Substitutions in an antibody Fv designed against Pseudomonas 4-hydroxy-4-methyl-2-oxoglutarate aldolase

Target sequence: MTTCSSRVSTADLCDLYWDSIGPNIQQAFPGLVSLGGKRTCAGRAMTVTCVDDNVLIRELVSSPGNGQVLVIDGGASANRALLGDVQTAKAMNNGWAGLVINGYVRDRELLALLPFAVFALGTVPLRPLKTGAGHLGGAVSFLNITIAQGDWVYVDSDGLIVSKRALELPAEALTEQ

Starting Fv, with each chain numbered sequentially: VH: QVQLVQSGAEVKKPGSSVKVSCKASGGTFSNLDISWVRQAPGQGLEWMGWIDNDEVEINYAQKFQGRVIITADESSNTAYMELNSLKSEDTAVYYCAKYARIDLDRPSDQPSDIRFIWGQGTMVTVSS VL: DIVLTQTPLSLPVSLGDQASISCRSSQSLLYGSGDTLLHWYLQKPGQSPKLLIYKASNRSSGVPDRFSGSGSGTDFTLKISRVEAEDLGVYFCSQNYQDPILTFGAGTKLELK

A model of the two together, with the target as the first chain:
């Protein structure tokens, strides 16, 4: 079936850009699971580091996303969720393309109802702290990749790839099938 | 500039109640996570309680449990603190405070300045 | 609740002096990613508290570089390298490690000799 014109396929991108894997395109190790109602997203990364705390995340998702992917490095901490359905809906409504989270979220059943991409390590039920811990921007490293602010990220159920430059997207990839 | 603007000073009799408002202005607020802190004349700061309206969570300091009611109205970006059964020792300046982004023109690719900001305070005087 | 003990409670100075204020926490305030959840405020007469230093050592935007914070774990220091007239007032340390509970030191009054 070739009719899904907006679908991101990380496997198809890797096949198309096969000679750039390594020097220009990074593939993340497995570990992310798709928790939102939309199972793909792509865009420039906006990065944030927040362990167990979501003050910075709440301020970002309340701002215009401009089609960016919010990349949240929670240090893989399972002590507390970084957000749930309320903050995710704010991200969706403010034009973010999706969330990629090195950490845990909550409200899984409600997240699945949002037509929005959420990729995280899993879920835990405890709410985040509101202390303001963390920092915005810079590079984040997890799952054997490094993502700088402004890097291009592409994520689906197979995984996550990161590129310094925009990759040609799904209309070309879909027509090849 | 993002500000927390509180209601004006009040003079109350013992046994009555006071309701102090705290309105977030000068920006877009989708989060009403407000702390309430008071300061008696010549004294230090004392936390009274906190509300996070998004998570539907309210916590009160033990000292005020049963006398304080903290609420929020997202439609008006206003939080309220009501203190009942007032005593003379409740004479104080009452503050609201929250984390807020203060650089309202921040481009999405630049660091944000997020501070814990305070309202101007509301003097409540309890006298017979 | 976490108790914050400030010393001294009163600090007489001359303009141009260095000032040093101590805050001791009843338990460690080190959390998460290595952030230390101890903050310093200045309150001038008739005004609300103004944030000076957050997370032990970071100056808030617009705060002069004569202010510095240090310490970790339980012992913290605020220093003013050269006191100016505008620095007079009461300094408080505060913690939010016990989110949502805030506690405060008793305050240090910085005043002219």
């Amino acid at each position: 079936m070739t009719t899904c014109s907006s679908r991101v396929s990380t496997a198809d991108l890797c096949d198309l850009y096969w000679d750039s894997i390594g020097p220009n395109i990074q593939q993340a190790f497995p570990g992310l699971v798709s928790l939102g109602g939309k199972r793909t997203c792509a865009g420039r990364a906006m990065t944030v580091t927040c362990v167990d705390d979501n003050v910075l995340i709440r301020e970002l998702v309340s701002s215009p996303g401009n089609g960016q992917v919010l990349v949240i490095d929670g240090g893989a901490s399972a002590n507390r969720a970084l957000l749930g359905d309320v903050q995710t809906a704010k991200a969706m409504n403010n034009g973010w393309a999706g969330l990629v989270i090195n950490g845990y979220v909550r409200d899984r059943e409600l997240l699945a109802l949002l037509p929005f991409a959420v990729f995280a390590l899993g879920t835990v039920p405890l709410r985040p702290l509101k202390t303001g811990a963390g920092h915005l921007g810079g590079a984040v490293s997890f799952l054997n990749i490094t993502i700088a602010q402004g890097d291009w990220v592409y994520v689906d159920s197979d995984g996550l790839i990161v590129s310094k430059r925009a990759l040609e997207l799904p209309a070309e990839a879909l027509t090849e099938q | 500039q993002v500000q927390l603007v509180q209601s004006g000073a009040e003079v109350k009799k013992p046994g009555s109640s006071v309701k102090v408002s705290c309105k977030a202005s000068g920006g877009t607020f989708s989060n009403l996570d407000i702390s309430w802190v008071r300061q008696a004349p010549g004294q230090g700061l004392e936390w009274m309680g906190w509300i996070d309206n998004d998570e539907v969570e309210i916590n009160y300091a033990q000292k005020f449990q049963g006398r304080v009611i903290i609420t929020a109205d997202e439609s008006s970006n206003t939080a309220y603190m009501e203190l009942n059964s007032l005593k003379s020792e409740d004479t104080a300046v009452y503050y609201c405070a929250k984390y807020a982004r203060i650089d309202l023109d921040r481009p999405s690719d630049q660091p944000s300045d997020i501070r814990f900001i305070w309202g101007q305070g509301t003097m409540v005087t309890v006298s017979s | 609740d976490i108790v914050l003990t400030q010393t001294p409670l009163s600090l007489p100075v001359s303009l141009g002096d260095q000032a040093s204020i101590s805050c001791r926490s009843s338990q460690s305030l080190l959390y998460g990613s290595g952030d230390t959840l101890l903050h310093w405020y200045l309150q001038k007469p008739g005004q609300s508290p103004k944030l000076l230093i957050y997370k032990a050592s970071n100056r808030s935007s617009g705060v002069p570089d004569r202010f510095s914070g240090s310490g970790s774990g339980t012992d913290f220091t605020l220093k003013i390298s050269r006191v100016e007239a505008e620095d007079l007032g009461v300094y408080f340390c505060s913690q939010n490690y016990q989110d949502p509970i805030l506690t405060f030191g008793a305050g240090t009054k910085l005043e002219l000799k």

All structures, and all gains, losses and neutral effects on binding, are computational estimates rather than measurements.

Design 1. The starting Fv, the initial reference, receives heavy-chain D113E (CDR-H3) and light-chain D99G (CDR-L3). D113 has no stable target contact, while D99 pairs with target R127 and lies against K130. The substitutions make predicted binding stronger, and this design becomes the reference. E113 grazes target L136, G99 grazes K130 and T131, and heavy-chain D33 gains a salt bridge to target R58. Glycine may give the target loop room, although neither substitution is tested alone.

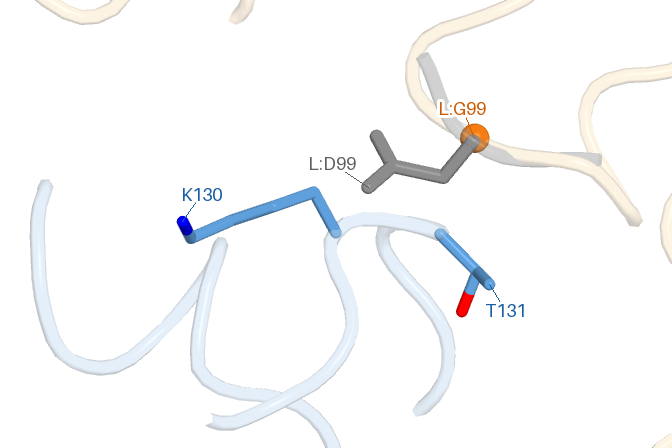
Light-chain D99G near target K130 and T131, with the old side chain gray, the new residue orange and target residues blue. Dashes in these pictures mark polar contacts in a single prediction; the text goes by what most predictions agree on, which may be fewer bonds.

Design 2. Heavy-chain D33K (CDR-H1) replaces the aspartate paired with target R58, and light-chain Y97R (CDR-L3) replaces a tyrosine that only brushes target T131. Introducing them lowers predicted affinity, and neither is kept. K33 loses the salt bridge and rests against target K130, while R97 remains marginal. Added positive charge probably suits this basic patch poorly.

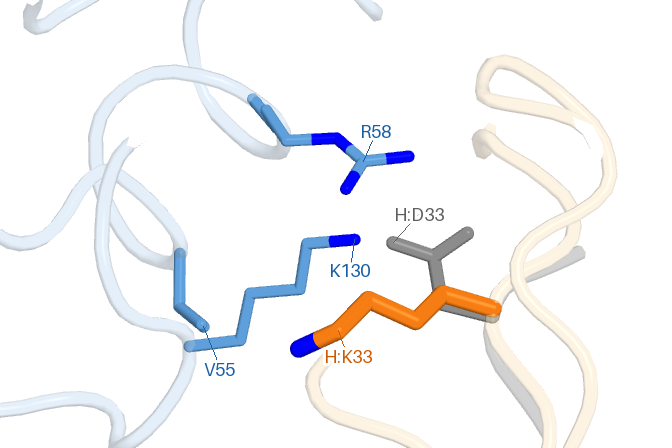
Heavy-chain D33K with target V55, R58 and K130.

Design 3. Heavy-chain I114K (CDR-H3) is combined with light-chain Y31H (CDR-L1). I114 contacts target L56, E59, L60 and L136; Y31 hydrogen-bonds to the target V51 backbone and lies against L129 and A133. The modeled complex suggests essentially unchanged binding, so the reference stands. H31 preserves the hydrogen bond. K114 gives up the packing, but heavy-chain I102 now meets target L56 and E59, which may compensate.

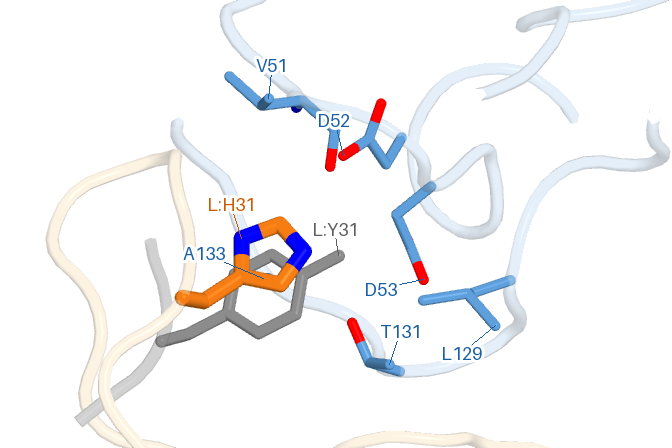
Light-chain Y31H with target V51, D52, D53, L129, T131 and A133.

Design 4. Light-chain D35E and L37Y both alter CDR-L1. D35 rests on target A133 and hydrogen-bonds to H135 and the G134 backbone, while L37 contacts target T131 and A133. The pair makes predicted binding weaker and is dropped. E35 loses the hydrogen bonds, and Y37 retains only A133. Larger side chains seem to fit poorly against this loop, even when the charge is conserved.

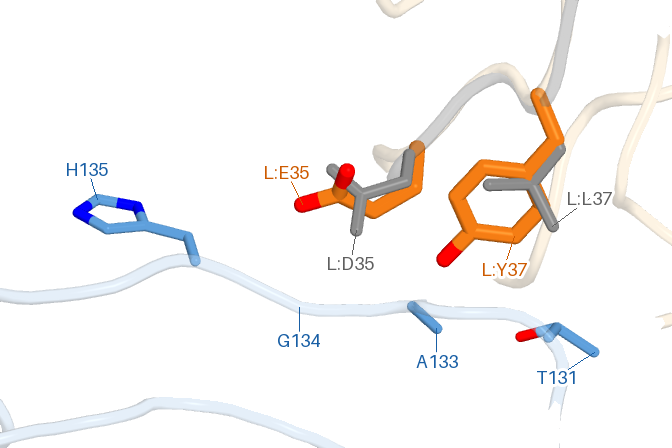
Light-chain L37Y and D35E with target T131, A133, G134 and H135.

Design 5. Heavy-chain D52W (CDR-H2) removes an aspartate bridging target R58 and K130, and heavy-chain Y99I (CDR-H3) removes a tyrosine lying against target V55 and G132. Introducing both lowers computed affinity, and the reference is retained. The binder shifts, with W52 against target R127 and K130 and I99 making only glancing contacts. Lost charge pairing, added bulk and the missing tyrosine ring could each contribute.

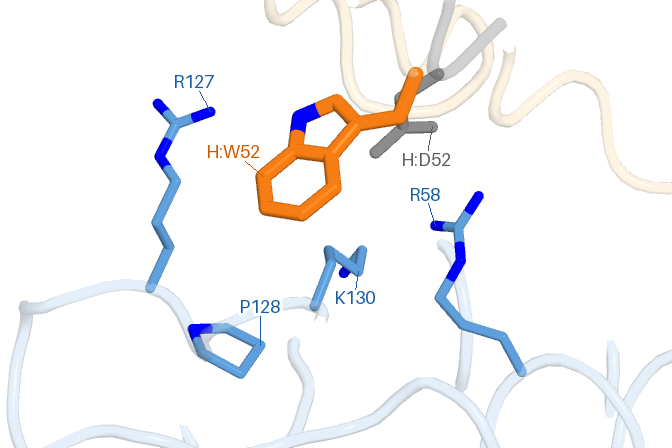
Heavy-chain D52W with target R58, R127, P128 and K130.

Design 6. Heavy-chain D33S replaces the aspartate paired with target R58, and heavy-chain S108R (CDR-H3) replaces a serine at the edge of target N66. The model suggests that binding is about the same, and neither is adopted. S33 hardly reaches R58, and R108 finds no stable partner. The D33 salt bridge thus appears dispensable, perhaps because heavy-chain D52 and D54 also face R58.

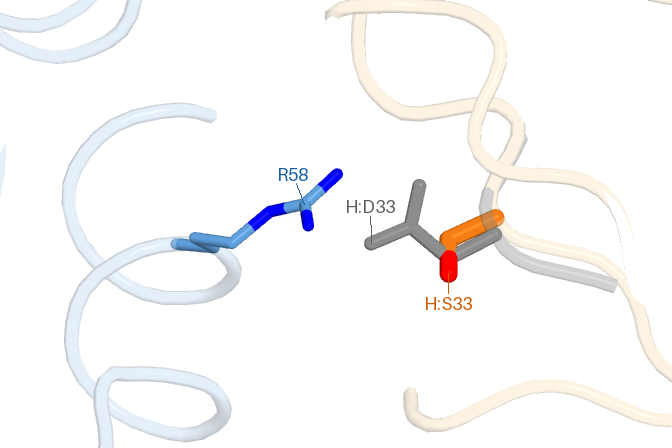
Heavy-chain D33S with target R58.

Design 7. Light-chain G99Q adds a side chain where glycine only skims target K130 and T131. It makes predicted binding much weaker and is discarded. Q99 contacts both residues and hydrogen-bonds to the K130 backbone, but the binder shifts. Light-chain Y31 loses its bond to target V51, and heavy-chain N31 its bond to target E59. Accommodating glutamine apparently costs more elsewhere than it gains locally.

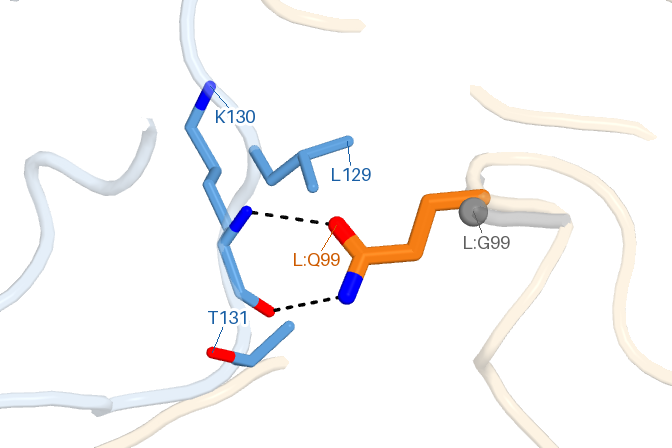
Light-chain G99Q with target L129, K130 and T131, the old binder superposed on the new pose.

Design 8. Light-chain G99I places a branched, nonpolar residue at the same lightly contacting position. Introducing it lowers predicted affinity, so glycine stays. I99 fits against target K130 and T131, but light-chain Y31 and S33 lose their contacts with target V51. Since both a polar and a nonpolar residue disturb CDR-L1, size is the likelier cause.

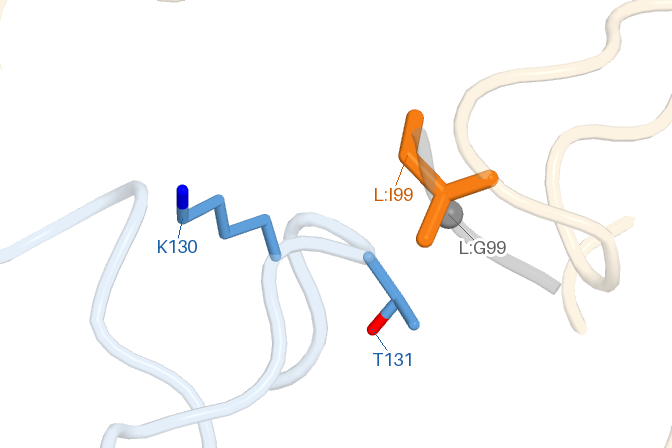
Light-chain G99I with target K130 and T131.

Design 9. Heavy-chain D52I removes the salt bridges to target R58 and K130, while heavy-chain I114V shortens the side chain touching target L56, E59, L60 and L136. The modeled complex suggests no clear change in binding, and the reference stands. I52 lies against K130, and V114 keeps all its contacts except L60, which heavy-chain R101 picks up. Either the charge at position 52 is expendable or the valine offsets its loss.

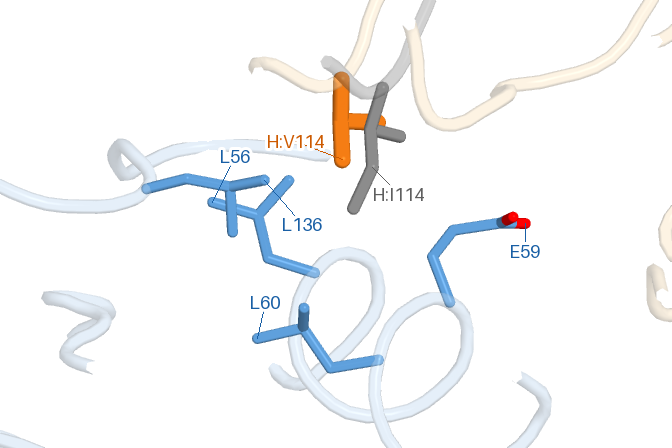
Heavy-chain I114V with target L56, E59, L60 and L136.

Design 10. Heavy-chain A100R and R101Y are adjacent in CDR-H3, where A100 grazes target E59 and R101 hydrogen-bonds to target S63. They leave predicted binding about the same and are not carried forward. R100 forms no salt bridge with E59, whereas Y101 settles against target L56, E59 and L136. The binder shifts and loses the salt bridges from heavy-chain D33 to target R58 and heavy-chain D52 to target K130, possibly canceling the packing gain.

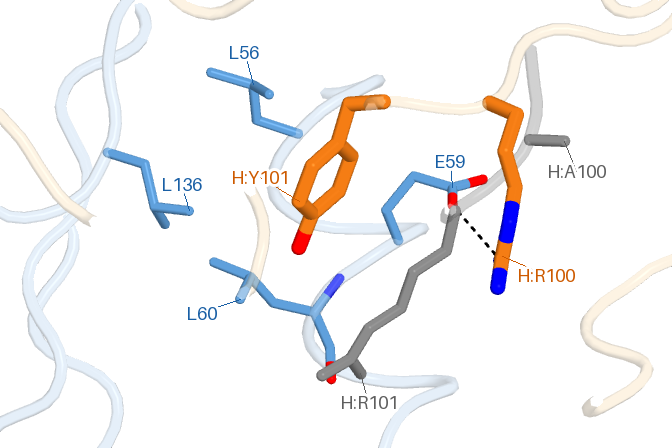
Heavy-chain R101Y and A100R with target L56, E59, L60 and L136, the old binder superposed on the new pose.

Design 11. Light-chain S33I (CDR-L1) replaces a serine resting on target V51, and light-chain G99N replaces the glycine beside target K130 and T131. Introducing them roughly maintains predicted affinity, leaving the reference in place. I33 has no stable contact. N99 makes the same contacts as glutamine in design 7, but the binder does not shift. A short, polar side chain may be tolerated here, although S33I complicates the comparison.

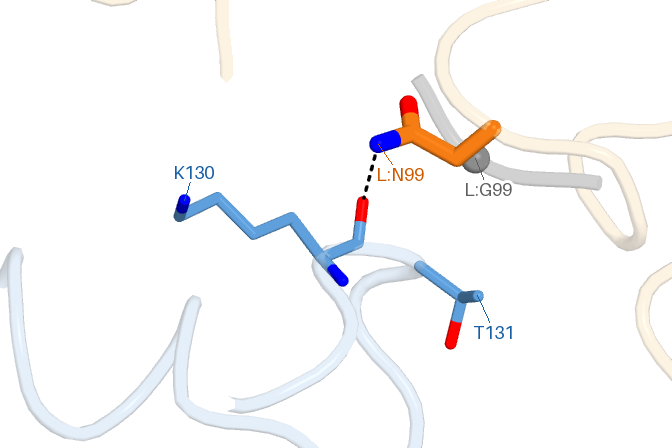
Light-chain G99N with target K130 and T131.

Design 12. Heavy-chain Y99I is paired with light-chain D35K. Y99 contacts target V55 and G132, and D35 holds target A133, G134 and H135. The model suggests that the pair greatly loosens binding, and it is rejected. The binder shifts, I99 only skims the target loop, and K35 has no stable contact. Both original residues plausibly help seat this loop, but their contributions cannot be separated.

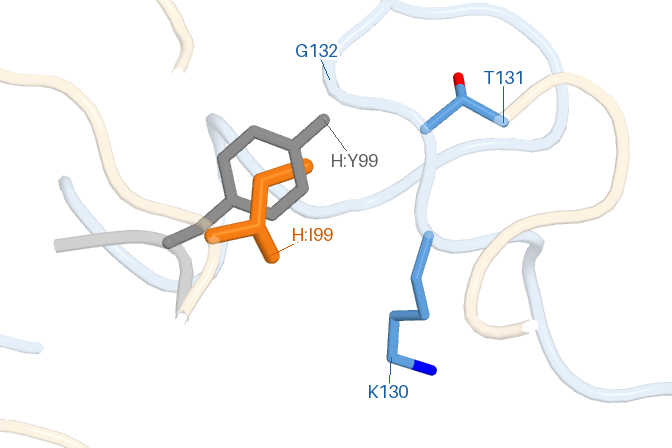
Heavy-chain Y99I with target K130, T131 and G132, the old binder superposed on the new pose.

Design 13. Heavy-chain S112G and I114V trim CDR-H3, where S112 brushes target L136 and I114 contacts target L56, E59, L60 and L136. They make predicted binding stronger, and this design becomes the reference. G112 stays peripheral and V114 loses only L60. Nearby, heavy-chain P111 now rests on target L136, and heavy-chain S108 gains hydrogen bonds to target N66 and Q68. The smaller residues may let CDR-H3 settle more closely, although neither is isolated.

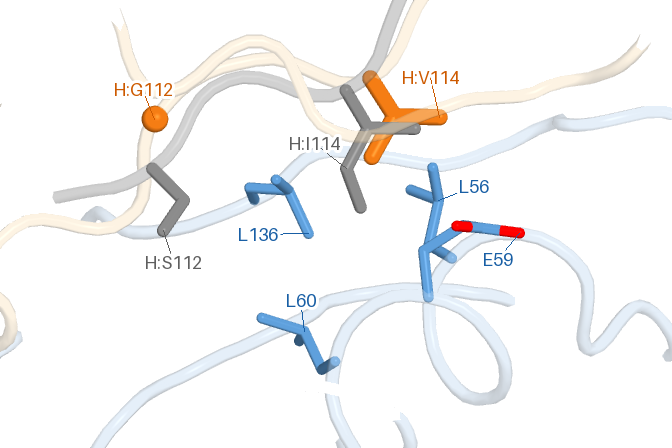
Heavy-chain I114V and S112G with target L56, E59, L60 and L136.

Design 14. Heavy-chain R101T replaces an arginine that lies along target L60 and hydrogen-bonds to S63. Introducing it lowers expected affinity, and it is not kept. T101 only grazes target E59, and the binder shifts, breaking the salt bridges from heavy-chain D33 and K98 to target R58 and E59, respectively. Threonine is probably too short to support CDR-H3 against this helix.

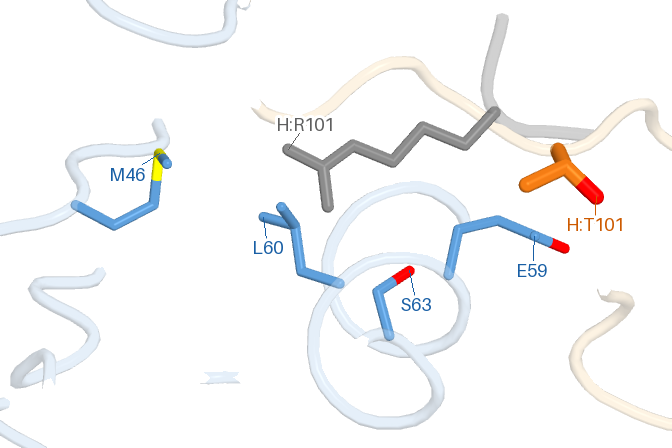
Heavy-chain R101T with target M46, E59, L60 and S63.

Design 15. Heavy-chain F29M (CDR-H1) changes a residue without stable target contact, and light-chain Y31W enlarges the ring that contacts target V51, L129 and A133. The modeled complex suggests little change in binding, so the reference is retained. M29 also stays clear of the target. W31 keeps the V51 backbone hydrogen bond and additionally reaches target D52 and T131. With design 3, this suggests that various hydrogen-bonding aromatic rings serve similarly.

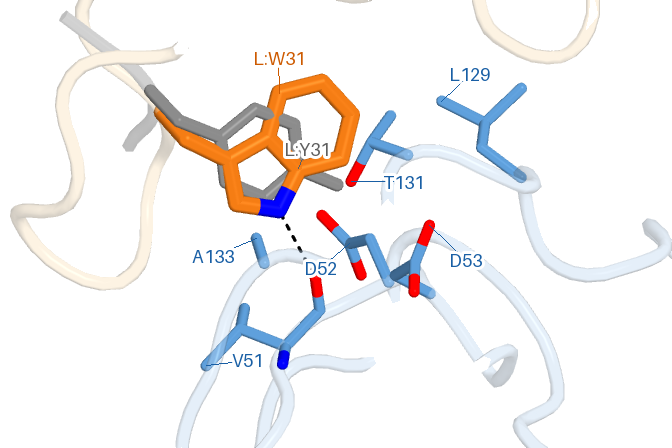
Light-chain Y31W with target V51, D52, D53, L129, T131 and A133.

Design 16. Heavy-chain R101L puts leucine in place of the arginine contacting target L60 and S63. It makes predicted binding stronger and is adopted. L101 loses the hydrogen bond and only lightly touches target E59, L60, S63 and L136, so the contacts alone do not explain the gain. Leucine may fill this partly nonpolar site better than threonine, while avoiding the cost of shielding arginine's charge from water.

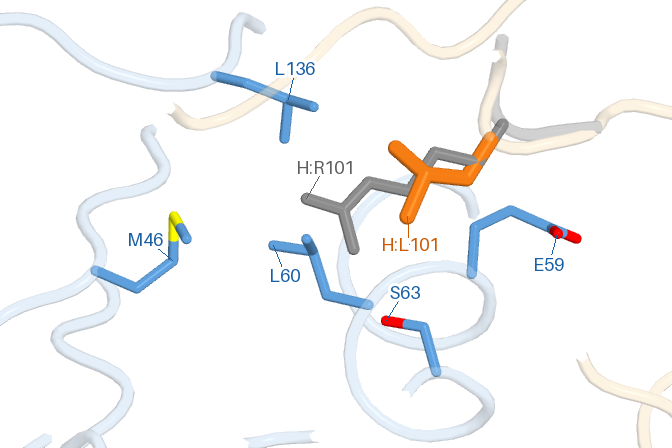
Heavy-chain R101L with target M46, E59, L60, S63 and L136.

Design 16 is the best overall, with a confidently modeled interface and much stronger predicted binding than the starting Fv. It carries heavy-chain R101L, S112G, D113E and I114V and light-chain D99G.

Final sequence: VH: QVQLVQSGAEVKKPGSSVKVSCKASGGTFSNLDISWVRQAPGQGLEWMGWIDNDEVEINYAQKFQGRVIITADESSNTAYMELNSLKSEDTAVYYCAKYALIDLDRPSDQPGEVRFIWGQGTMVTVSS VL: DIVLTQTPLSLPVSLGDQASISCRSSQSLLYGSGDTLLHWYLQKPGQSPKLLIYKASNRSSGVPDRFSGSGSGTDFTLKISRVEAEDLGVYFCSQNYQGPILTFGAGTKLELK

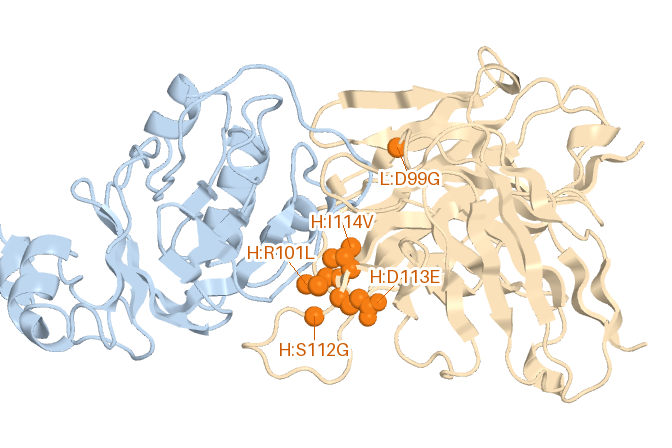
The final complex, with the target pale blue, the binder pale orange and side chains that differ from the start as orange spheres.

The predictions favor an acidic surface, formed by heavy-chain D33, D52, D54 and E57, opposite target R58, K90, R127 and K130. D33 and D52 can each be replaced in some combinations, but designs with lysine at 33 or tryptophan at 52 fare worse. Heavy-chain N31 and K98 supply polar partners for target E59, and heavy-chain D109 pairs with target R44.

Around target L56, L60 and L136, the predictions favor moderate-sized nonpolar residues, namely heavy-chain L101, P111 and V114, with glycine at 112. Threonine at 101 is disfavored.

Along the target loop from L129 to H135, they favor retaining heavy-chain Y99 and light-chain D35 and L37, although these were changed only in paired substitutions, together with a hydrogen-bonding aromatic ring at light-chain 31. Light-chain 99 is best kept small: glutamine and isoleucine add local contacts there yet weaken predicted binding.